Designing a nanobody against a bacterial DUF488 family protein

The starting design is a nanobody that rests all three of its binding loops (CDRs) on a bacterial DUF488 family protein. All structures and binding effects described here are computed rather than measured.

Target: MTDIRIKRIYEDAAESDGYRALVDRLWPRGISKDRAQLDEWAKDLSPSDEMRKEFGHDEDAWPHFQKAYRQHLTAKACQERMRELLEAAGDGALTLLFAAKNEERNNAIVLKDALEDMKSP

Starting binder: ELQLVESGGGLVQAGGSLTVSCAASGFINIGGAMGWSRQAPGKERELVAAINRRGNTYYADTVKGRFTISRDNAKNTLYLQMNSLKPEDTAMYYCAKANPTDIDILLYWGQGTQVTVSG

Modelled complex:
């Protein structure tokens, strides 16, 4: 069963990270591809520009952002890509990388919760 | 849509050299565990070279000293330089992204590029 984690992309890559997937739409400032050591850049699973802008302007927007992004992830294409992510990591770790400073309220948290639901009956 | 596309195969005389390339596109990055496998007619697929996230390399004994795996992260491209080619190297060559903890588990692969060594 896949061990799903989140990690800021500015932290050093570790072997324990397993499959490393960037889940931001924009490339993080100051990170080279050599340093990122990505297995994939899952832009297709990131929030839309509209969702990003709405969340970034209003800290009270977190519940609405969660709902909108979770709904977006229900699309058939997103569901298939999420299954592919779980399969890629297998029984190892899947580390969802993100740039946001707020480690408790960000897109990677929402995607992690959606992936955990996909694992459970 | 294939996310890994091999190119650069062809006919080459024994003793010659050839470079095959693998372009990754879409969501796939070549910065993790990558490898080259080959399959000759009637034979099982063989891993010939691999490179891990840190840049450490592996080579099959049959190609060690003759083949060199490398990558260009900016171009998202993996390479296999093949020197001192032998007729026994004739095969379809496949680029693959491997599981980060088990290089024998292939996650994504291309359709291959044919290398034929004559003489």
């Amino acid at each position: 069963m896949t061990d799903i984690r989140i990690k800021r992309i500015y932290e050093d890559a570790a072997e324990s990270d397993g499959y490393r997937a960037l889940v931001d739409r924009l490339w993080p400032r100051g990170i080279s591809k050599d340093r990122a050591q990505l297995d994939e850049w899952a832009k297709d699973l990131s929030p839309s520009d509209e969702m990003r802008k709405e969340f970034g302007h209003d800290e009270d927007a977190w519940p609405h952002f969660q709902k909108a992004y979770r709904q977006h992830l229900t699309a058939k294409a997103c569901q298939e890509r999420m299954r592919e992510l779980l399969e890629a990591a297998g029984d190892g770790a899947l580390t969802l990388l993100f740039a946001a400073k707020n480690e408790e309220r960000n897109n990677a948290i929402v995607l992690k919760d959606a992936l955990e639901d996909m694992k459970s009956p | 849509e294939l996310q890994l596309v091999e190119s650069g195969g062809g006919l080459v005389q024994a003793g010659g050299s050839l470079t095959v390339s693998c372009a990754a596109s879409g969501f796939i990055n070549i910065g993790g565990a990558m490898g080259w496998s080959r399959q000759a007619p009637g034979k099982e697929r063989e891993l010939v070279a691999a490179i891990n996230r840190r840049g450490n390399t592996y080579y099959a004994d049959t190609v060690k000293g003759r083949f060199t795996i490398s990558r260009d992260n900016a171009k998202n491209t993996l390479y296999l330089q093949m020197n001192s080619l032998k007729p026994e190297d004739t095969a379809m060559y496949y680029c693959a992204k491997a599981n980060p903890t088990d290089i024998d588990i292939l996650l994504y692969w291309g359709q291959g590029t044919q290398v034929t060594v004559s003489g």

Numbering is sequential along each chain, with no antibody scheme. In CDR1, binder Phe27, Asn29 and Gly32 form backbone-to-backbone hydrogen bonds with target Trp41, Asp39 and Leu38, respectively. Binder Arg53 (CDR2) and Lys97 (CDR3) both make salt bridges to target Asp39. Further along CDR3, Pro100 and Leu107 lie against target Tyr19, while framework Asn73 hydrogen-bonds to target Asp34. Every edit is made to the parent, the best binder so far.

1. Suppose we change Ile30 to Phe, Ala33 to Pro and Arg54 to Gly: what happens to binding? Predicted binding stays put, and the parent is kept. The binder adopts a different pose, but these CDR1 and CDR2 positions remain marginal. Position 30 has no lasting contact, Pro33 only grazes target Tyr19 and Asp39, and position 54 loses a faint touch on target Glu15.

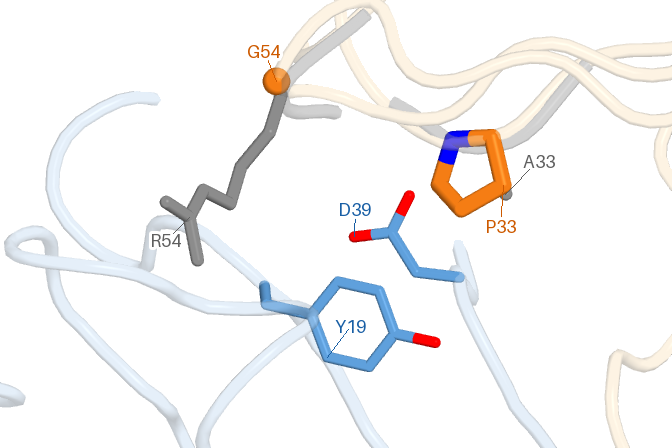
Ala33 to Pro and Arg54 to Gly near target Tyr19 and Asp39, with the parent overlaid on the new pose (old side chains gray, new orange, target residues blue). Each close-up shows one of several predicted models, with close polar atoms joined by dashes; some don't hold up in repeat predictions, and the text doesn't count them.

2. Is binding impaired by Phe27 to His and Ile28 to Met? Yes, it is predicted to be impaired. In the parent, Phe27 lies against target Glu40 and Arg81, while Ile28 only brushes target Asp39. A smaller, more polar ring may cover that surface less well, but the variant has no reliable pose to check.

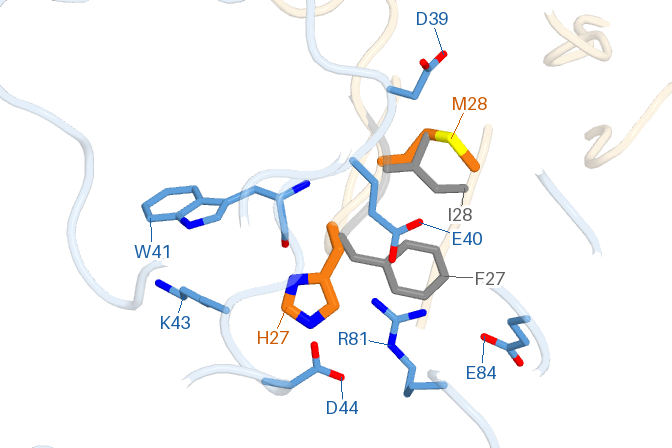
Phe27 to His and Ile28 to Met, with target Asp39, Glu40 and Arg81.

3. Would Phe27 to Gln and Lys97 to Arg hurt the binder's grip? No, predicted binding holds steady, and the parent stays. In a different pose, Gln27 hydrogen-bonds to target Glu15 in place of the old contacts. Arg97 keeps the salt bridge to target Asp39, suggesting that either positive side chain can serve.

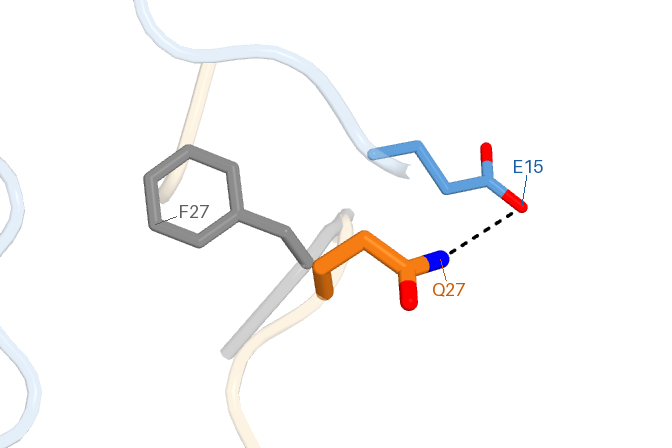
Phe27 to Gln beside target Glu15, with the parent overlaid on the new pose.

4. What happens to binding with Leu107 to Ile and Tyr108 to Phe? Predicted binding falls sharply. The parent's Leu107 sits on target Tyr19 and Ala88, and its Tyr108 skims those residues and target Glu84. The edits move a branch and remove a hydroxyl, but without a dependable pose neither can be singled out.

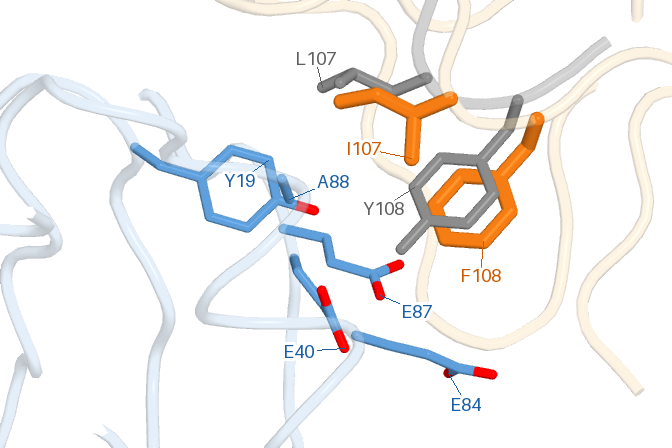
Leu107 to Ile and Tyr108 to Phe, with target Tyr19, Glu84 and Ala88.

5. Is binding impaired by Phe27 to Leu and Leu107 to Ile? Yes, modelled binding is weaker, and the pose is uncertain. Two packing sites change together, one on target Glu40 and Arg81, the other on target Tyr19 and Ala88. Keeping both side chains hydrophobic is apparently not enough.

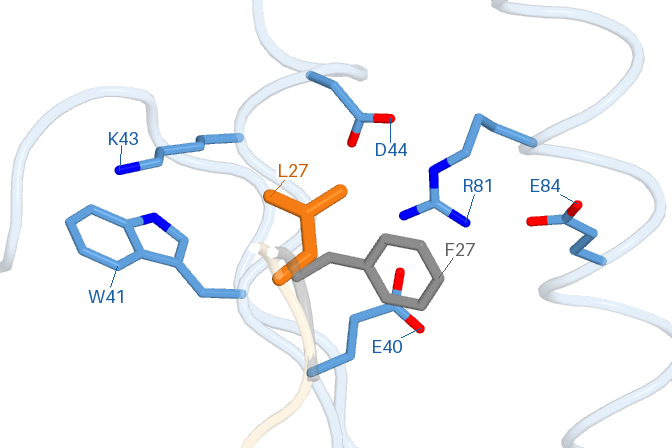
Phe27 to Leu, with target Glu40, Trp41 and Arg81.

6. Would Phe27 to Leu, Lys97 to Asp and Leu107 to Asp hurt the grip? Yes, they are predicted to weaken it greatly. No clear pose emerges. Asp97 would replace the salt bridge to target Asp39 with repulsion, and Asp107 would put a charge on a hydrophobic contact, so both plausibly contribute.

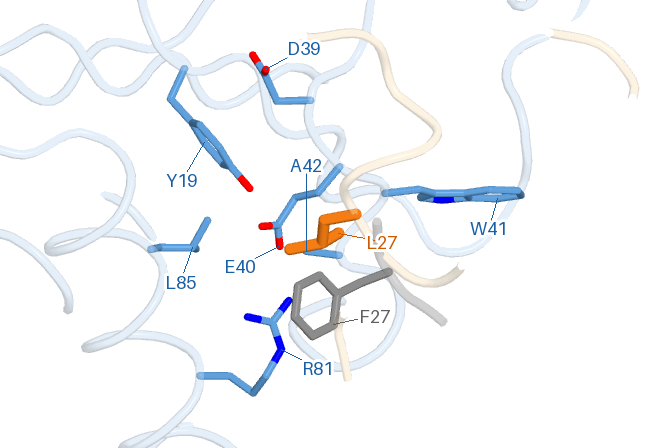
Phe27 to Leu, overlaid on the parent's pose, with target Glu40, Trp41 and Arg81.

7. Suppose we introduce Leu107 to Val and Tyr108 to Phe: how does binding respond? Computed binding drops steeply, with no settled pose. The shorter valine may reach target Tyr19 and Ala88 poorly. However, this large loss shares Phe108 with trial 4, so the missing hydroxyl is also a suspect.

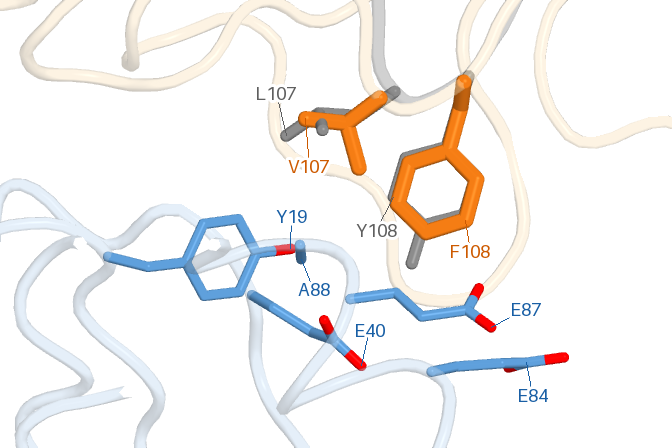
Leu107 to Val and Tyr108 to Phe, with target Tyr19, Glu84 and Ala88.

8. Is binding impaired by Phe27 to Lys and Lys97 to His? Yes, the prediction is weaker binding. Position 27 loses the ring that lies on target Glu40 and Arg81, and a mostly neutral histidine is probably a poorer partner for target Asp39. The pose is too uncertain to confirm either explanation.

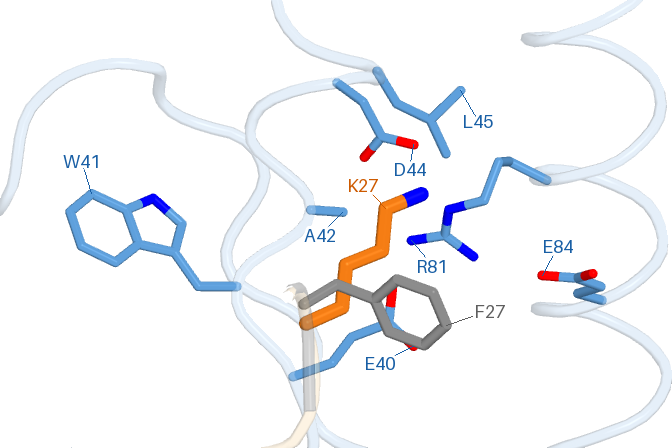
Phe27 to Lys, overlaid on the parent's pose, with target Glu40, Trp41 and Arg81.

9. Would Asn52 to Ser, Arg54 to Gly and Asp104 to Gly loosen the grip? No, they are predicted to improve it, and this variant becomes the parent. Ser52 gains a light touch on target Glu15, position 54 keeps one, and position 104 has no stable contact before or after. Binder Asn29 now also rests against target Asp39, but the edited residues' own contacts do not explain the gain.

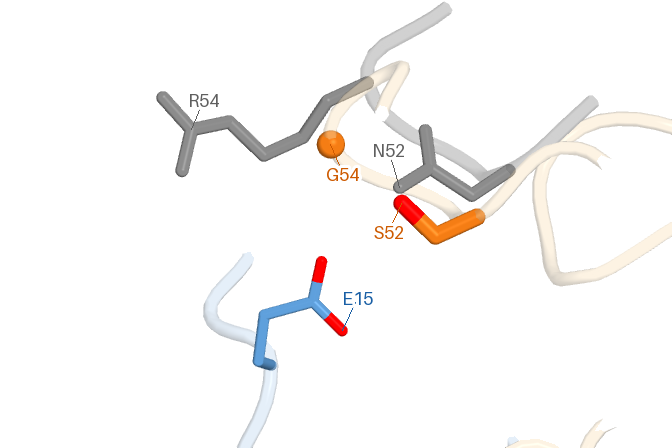
Asn52 to Ser and Arg54 to Gly, with target Glu15.

10. What happens to binding with Asn99 to Asp and Gly104 to Asp? Predicted binding decreases greatly, leaving no trustworthy pose. The parent's Asn99 only grazes target Ala88 and Ala89, and Gly104 has no regular partner. Two added negative charges in CDR3 may be unwelcome on this acid-rich face of the target.

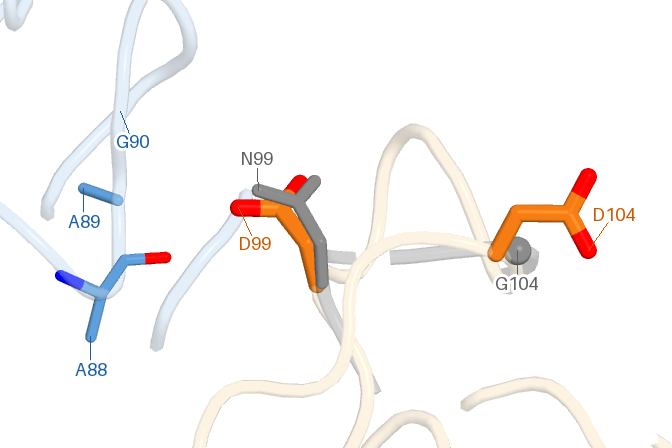
Asn99 to Asp and Gly104 to Asp, overlaid on the parent's pose, with target Ala88 and Ala89.

11. Is binding impaired by Gly32 to Phe and Tyr108 to Phe? Yes, severely, according to the prediction. Position 32 loses its backbone bond to target Leu38, and position 108 its faint contacts. As the pose shifts, binder Phe27 leaves target Glu40, Trp41 and Arg81, while binder Ile28 settles on target Trp27, Lys33 and Trp41. A bulky ring in place of glycine may push CDR1 out of alignment.

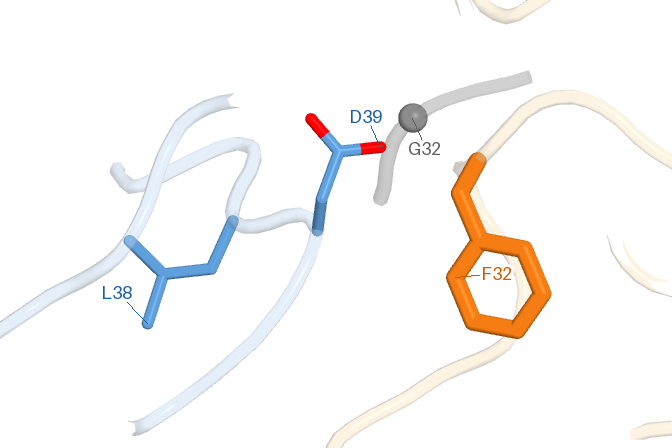
Gly32 to Phe, with target Leu38 and Asp39.

12. Would Gly32 to Ala and Arg53 to Lys hurt the grip? Yes, binding is expected to be far weaker. The parent's Gly32 bonds to target Leu38, and its Arg53 lies across target Glu15, Arg20 and Gln37 while bonding to the backbone of target Gly18. Even a methyl may crowd position 32, and lysine offers fewer hydrogen bonds, though the pose is unresolved.

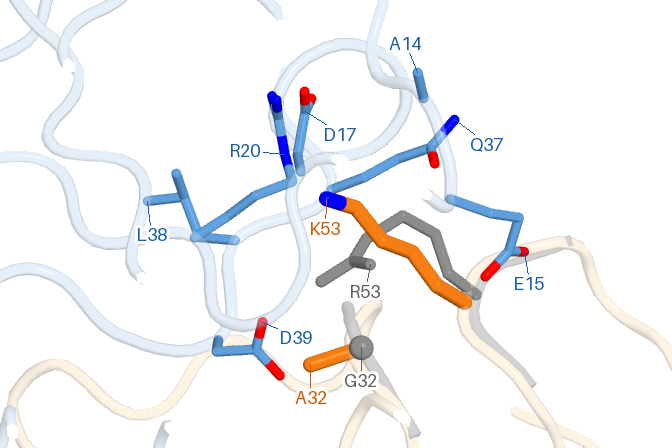
Gly32 to Ala and Arg53 to Lys, overlaid on the parent's pose, with target Arg20, Gln37 and Leu38.

13. Suppose we change Asn29 to Tyr and Gly31 to Ile: what happens to binding? Modelled binding falls a long way, with no convincing pose. In the parent, these residues pair backbone to backbone with target Asp39 and Leu38, respectively. Larger side chains probably obstruct that close approach.

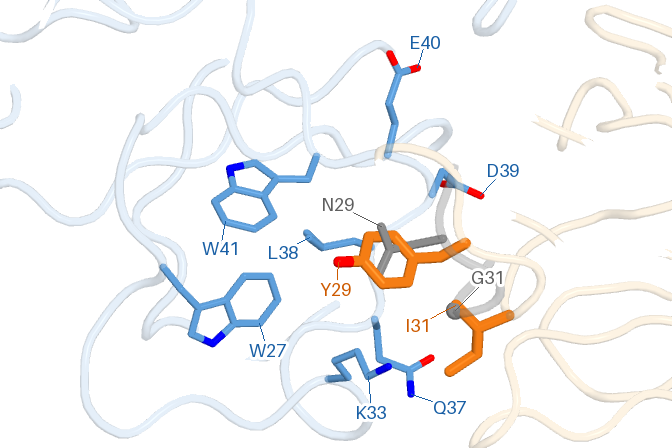
Asn29 to Tyr and Gly31 to Ile, with target Leu38, Asp39 and Trp41.

14. Is binding impaired by Ile103 to Pro and Leu107 to Ile? Not at all; predicted binding is enhanced, and both edits join the parent. Ile107 keeps leucine's contacts with target Tyr19 and Ala88, so it is acceptable here despite trials 4 and 5. Position 103 still has no lasting contact, but proline may stiffen CDR3 helpfully. Binder Asn99 gains hydrogen bonds to the backbone of target Ala88 and Ala89, and binder Thr101 meets target Gly92.

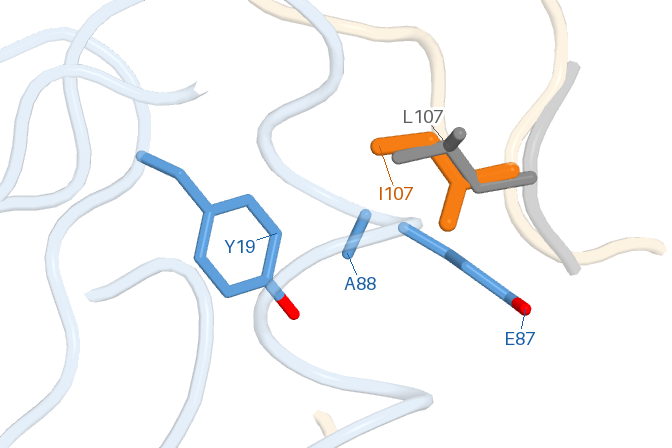
Leu107 to Ile, with target Tyr19, Glu87 and Ala88.

15. Would Phe27 to Arg and Asn29 to Tyr hurt the grip? Yes, the computed grip is much weaker, and no firm pose is found. Arg27 would bring a like charge toward target Arg81, where the parent places a neutral ring. Tyr29, as in trial 13, may crowd target Leu38 and Asp39.

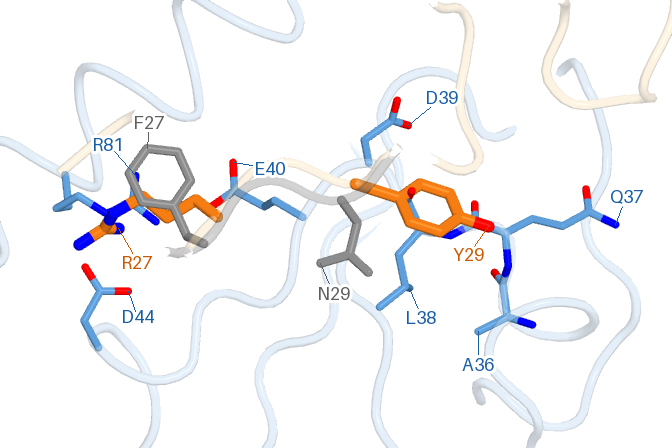
Phe27 to Arg and Asn29 to Tyr, overlaid on the parent's pose, with target Leu38, Asp39 and Arg81.

16. What happens to binding with Arg53 to Leu and Pro100 to Asn? Predicted binding increases, and both edits are carried forward. Leu53 gives up arginine's hydrogen bonds and its salt bridge to target Asp39, but removes a positive charge beside target Arg20 and nestles against target Ala13, Ala14, Glu15, Arg20 and Gln37. Asn100 trades proline's contact with target Tyr19 for hydrogen bonds to target Asp39 and the backbone of target Gly18. Binder Thr101 now bonds to the backbone of target Glu15, and the contacts gained in trial 14 disappear. Either edit, or both, could account for the improvement.

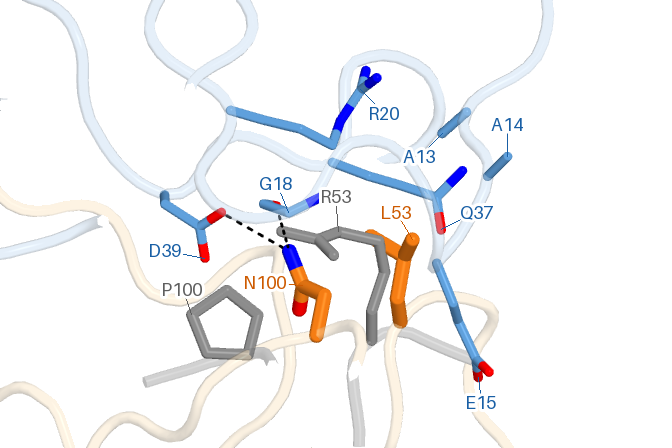
Arg53 to Leu and Pro100 to Asn, with target Glu15, Gly18, Arg20 and Asp39.

17. Is binding impaired by Ile28 to Tyr and Thr101 to Gln? Yes, the predicted loss is large, and the pose is in doubt. The longer glutamine may miss threonine's bond to the backbone of target Glu15. Tyrosine may also be too big where Ile28 just skirts target Tyr19, Asp39 and Glu40.

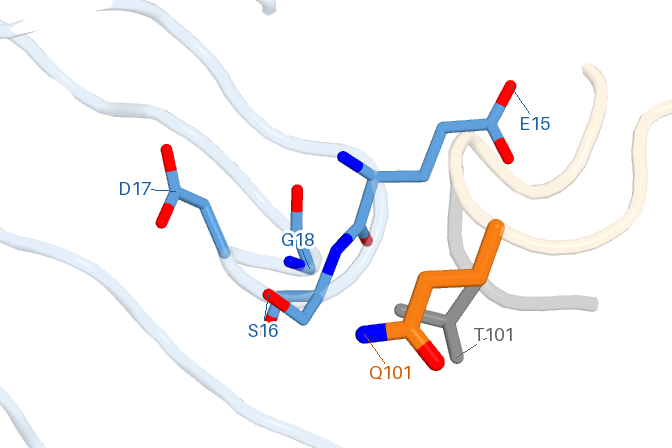
Thr101 to Gln, overlaid on the parent's pose, with target Glu15 through Gly18.

18. Would Gly31 to Ser, Leu53 to Tyr and Asn100 to Arg hurt the grip? Yes, they are predicted to weaken it drastically. Each enlarges a residue in close contact: Gly31 with target Leu38, Leu53 with the patch around target Arg20, and Asn100 with target Gly18 and Asp39. Crowding is plausible, but there is no reliable pose to show it.

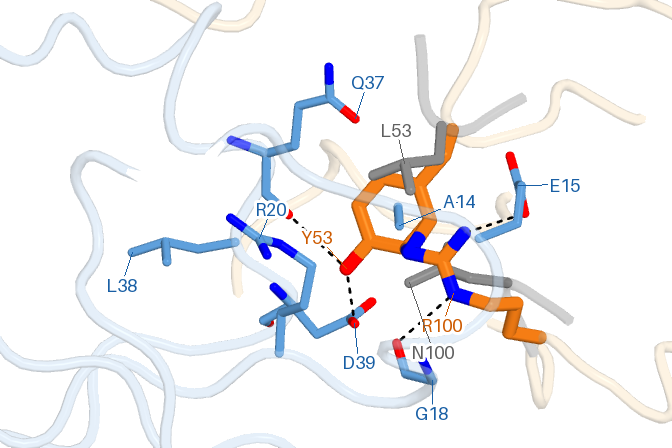
Leu53 to Tyr and Asn100 to Arg, with target Gly18, Arg20 and Asp39.

The best design comes from trial 16 and carries Asn52 to Ser, Arg53 to Leu, Arg54 to Gly, Pro100 to Asn, Ile103 to Pro, Asp104 to Gly and Leu107 to Ile. It is predicted to bind far better than the start, with a confidently modelled interface.

Final binder: ELQLVESGGGLVQAGGSLTVSCAASGFINIGGAMGWSRQAPGKERELVAAISLGGNTYYADTVKGRFTISRDNAKNTLYLQMNSLKPEDTAMYYCAKANNTDPGILIYWGQGTQVTVSG

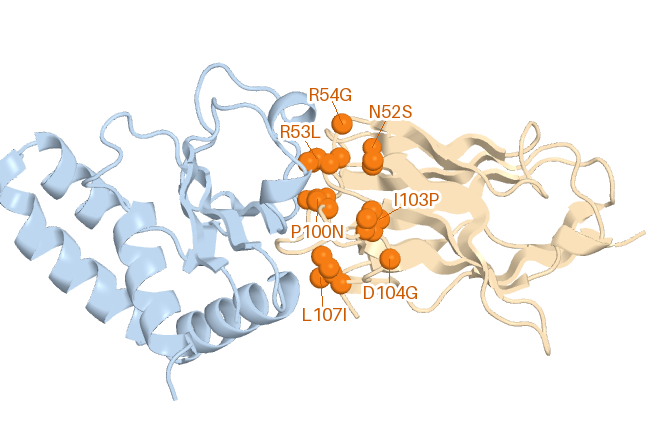
The final complex, with the target pale blue, the binder pale orange and side chains that differ from the start as orange spheres.

The predictions favor a binder whose CDR1 backbone pairs with target Leu38, Asp39 and Trp41, using phenylalanine at 27, a compact asparagine at 29 and glycines at 31 and 32. They favor meeting target Asp39 with a positive charge at 97 and a small hydrogen-bonding side chain at 100, and placing neutral leucine at 53 beside target Arg20. Binder Ile107 and Tyr108 cover target Tyr19, while binder Asn73 and Thr101 add hydrogen bonds. Because the edits come in groups, these individual preferences remain inferences. On that footing, the predictions argue against adding bulk to CDR1, adding acidic residues to CDR3 and removing the hydroxyl of binder Tyr108.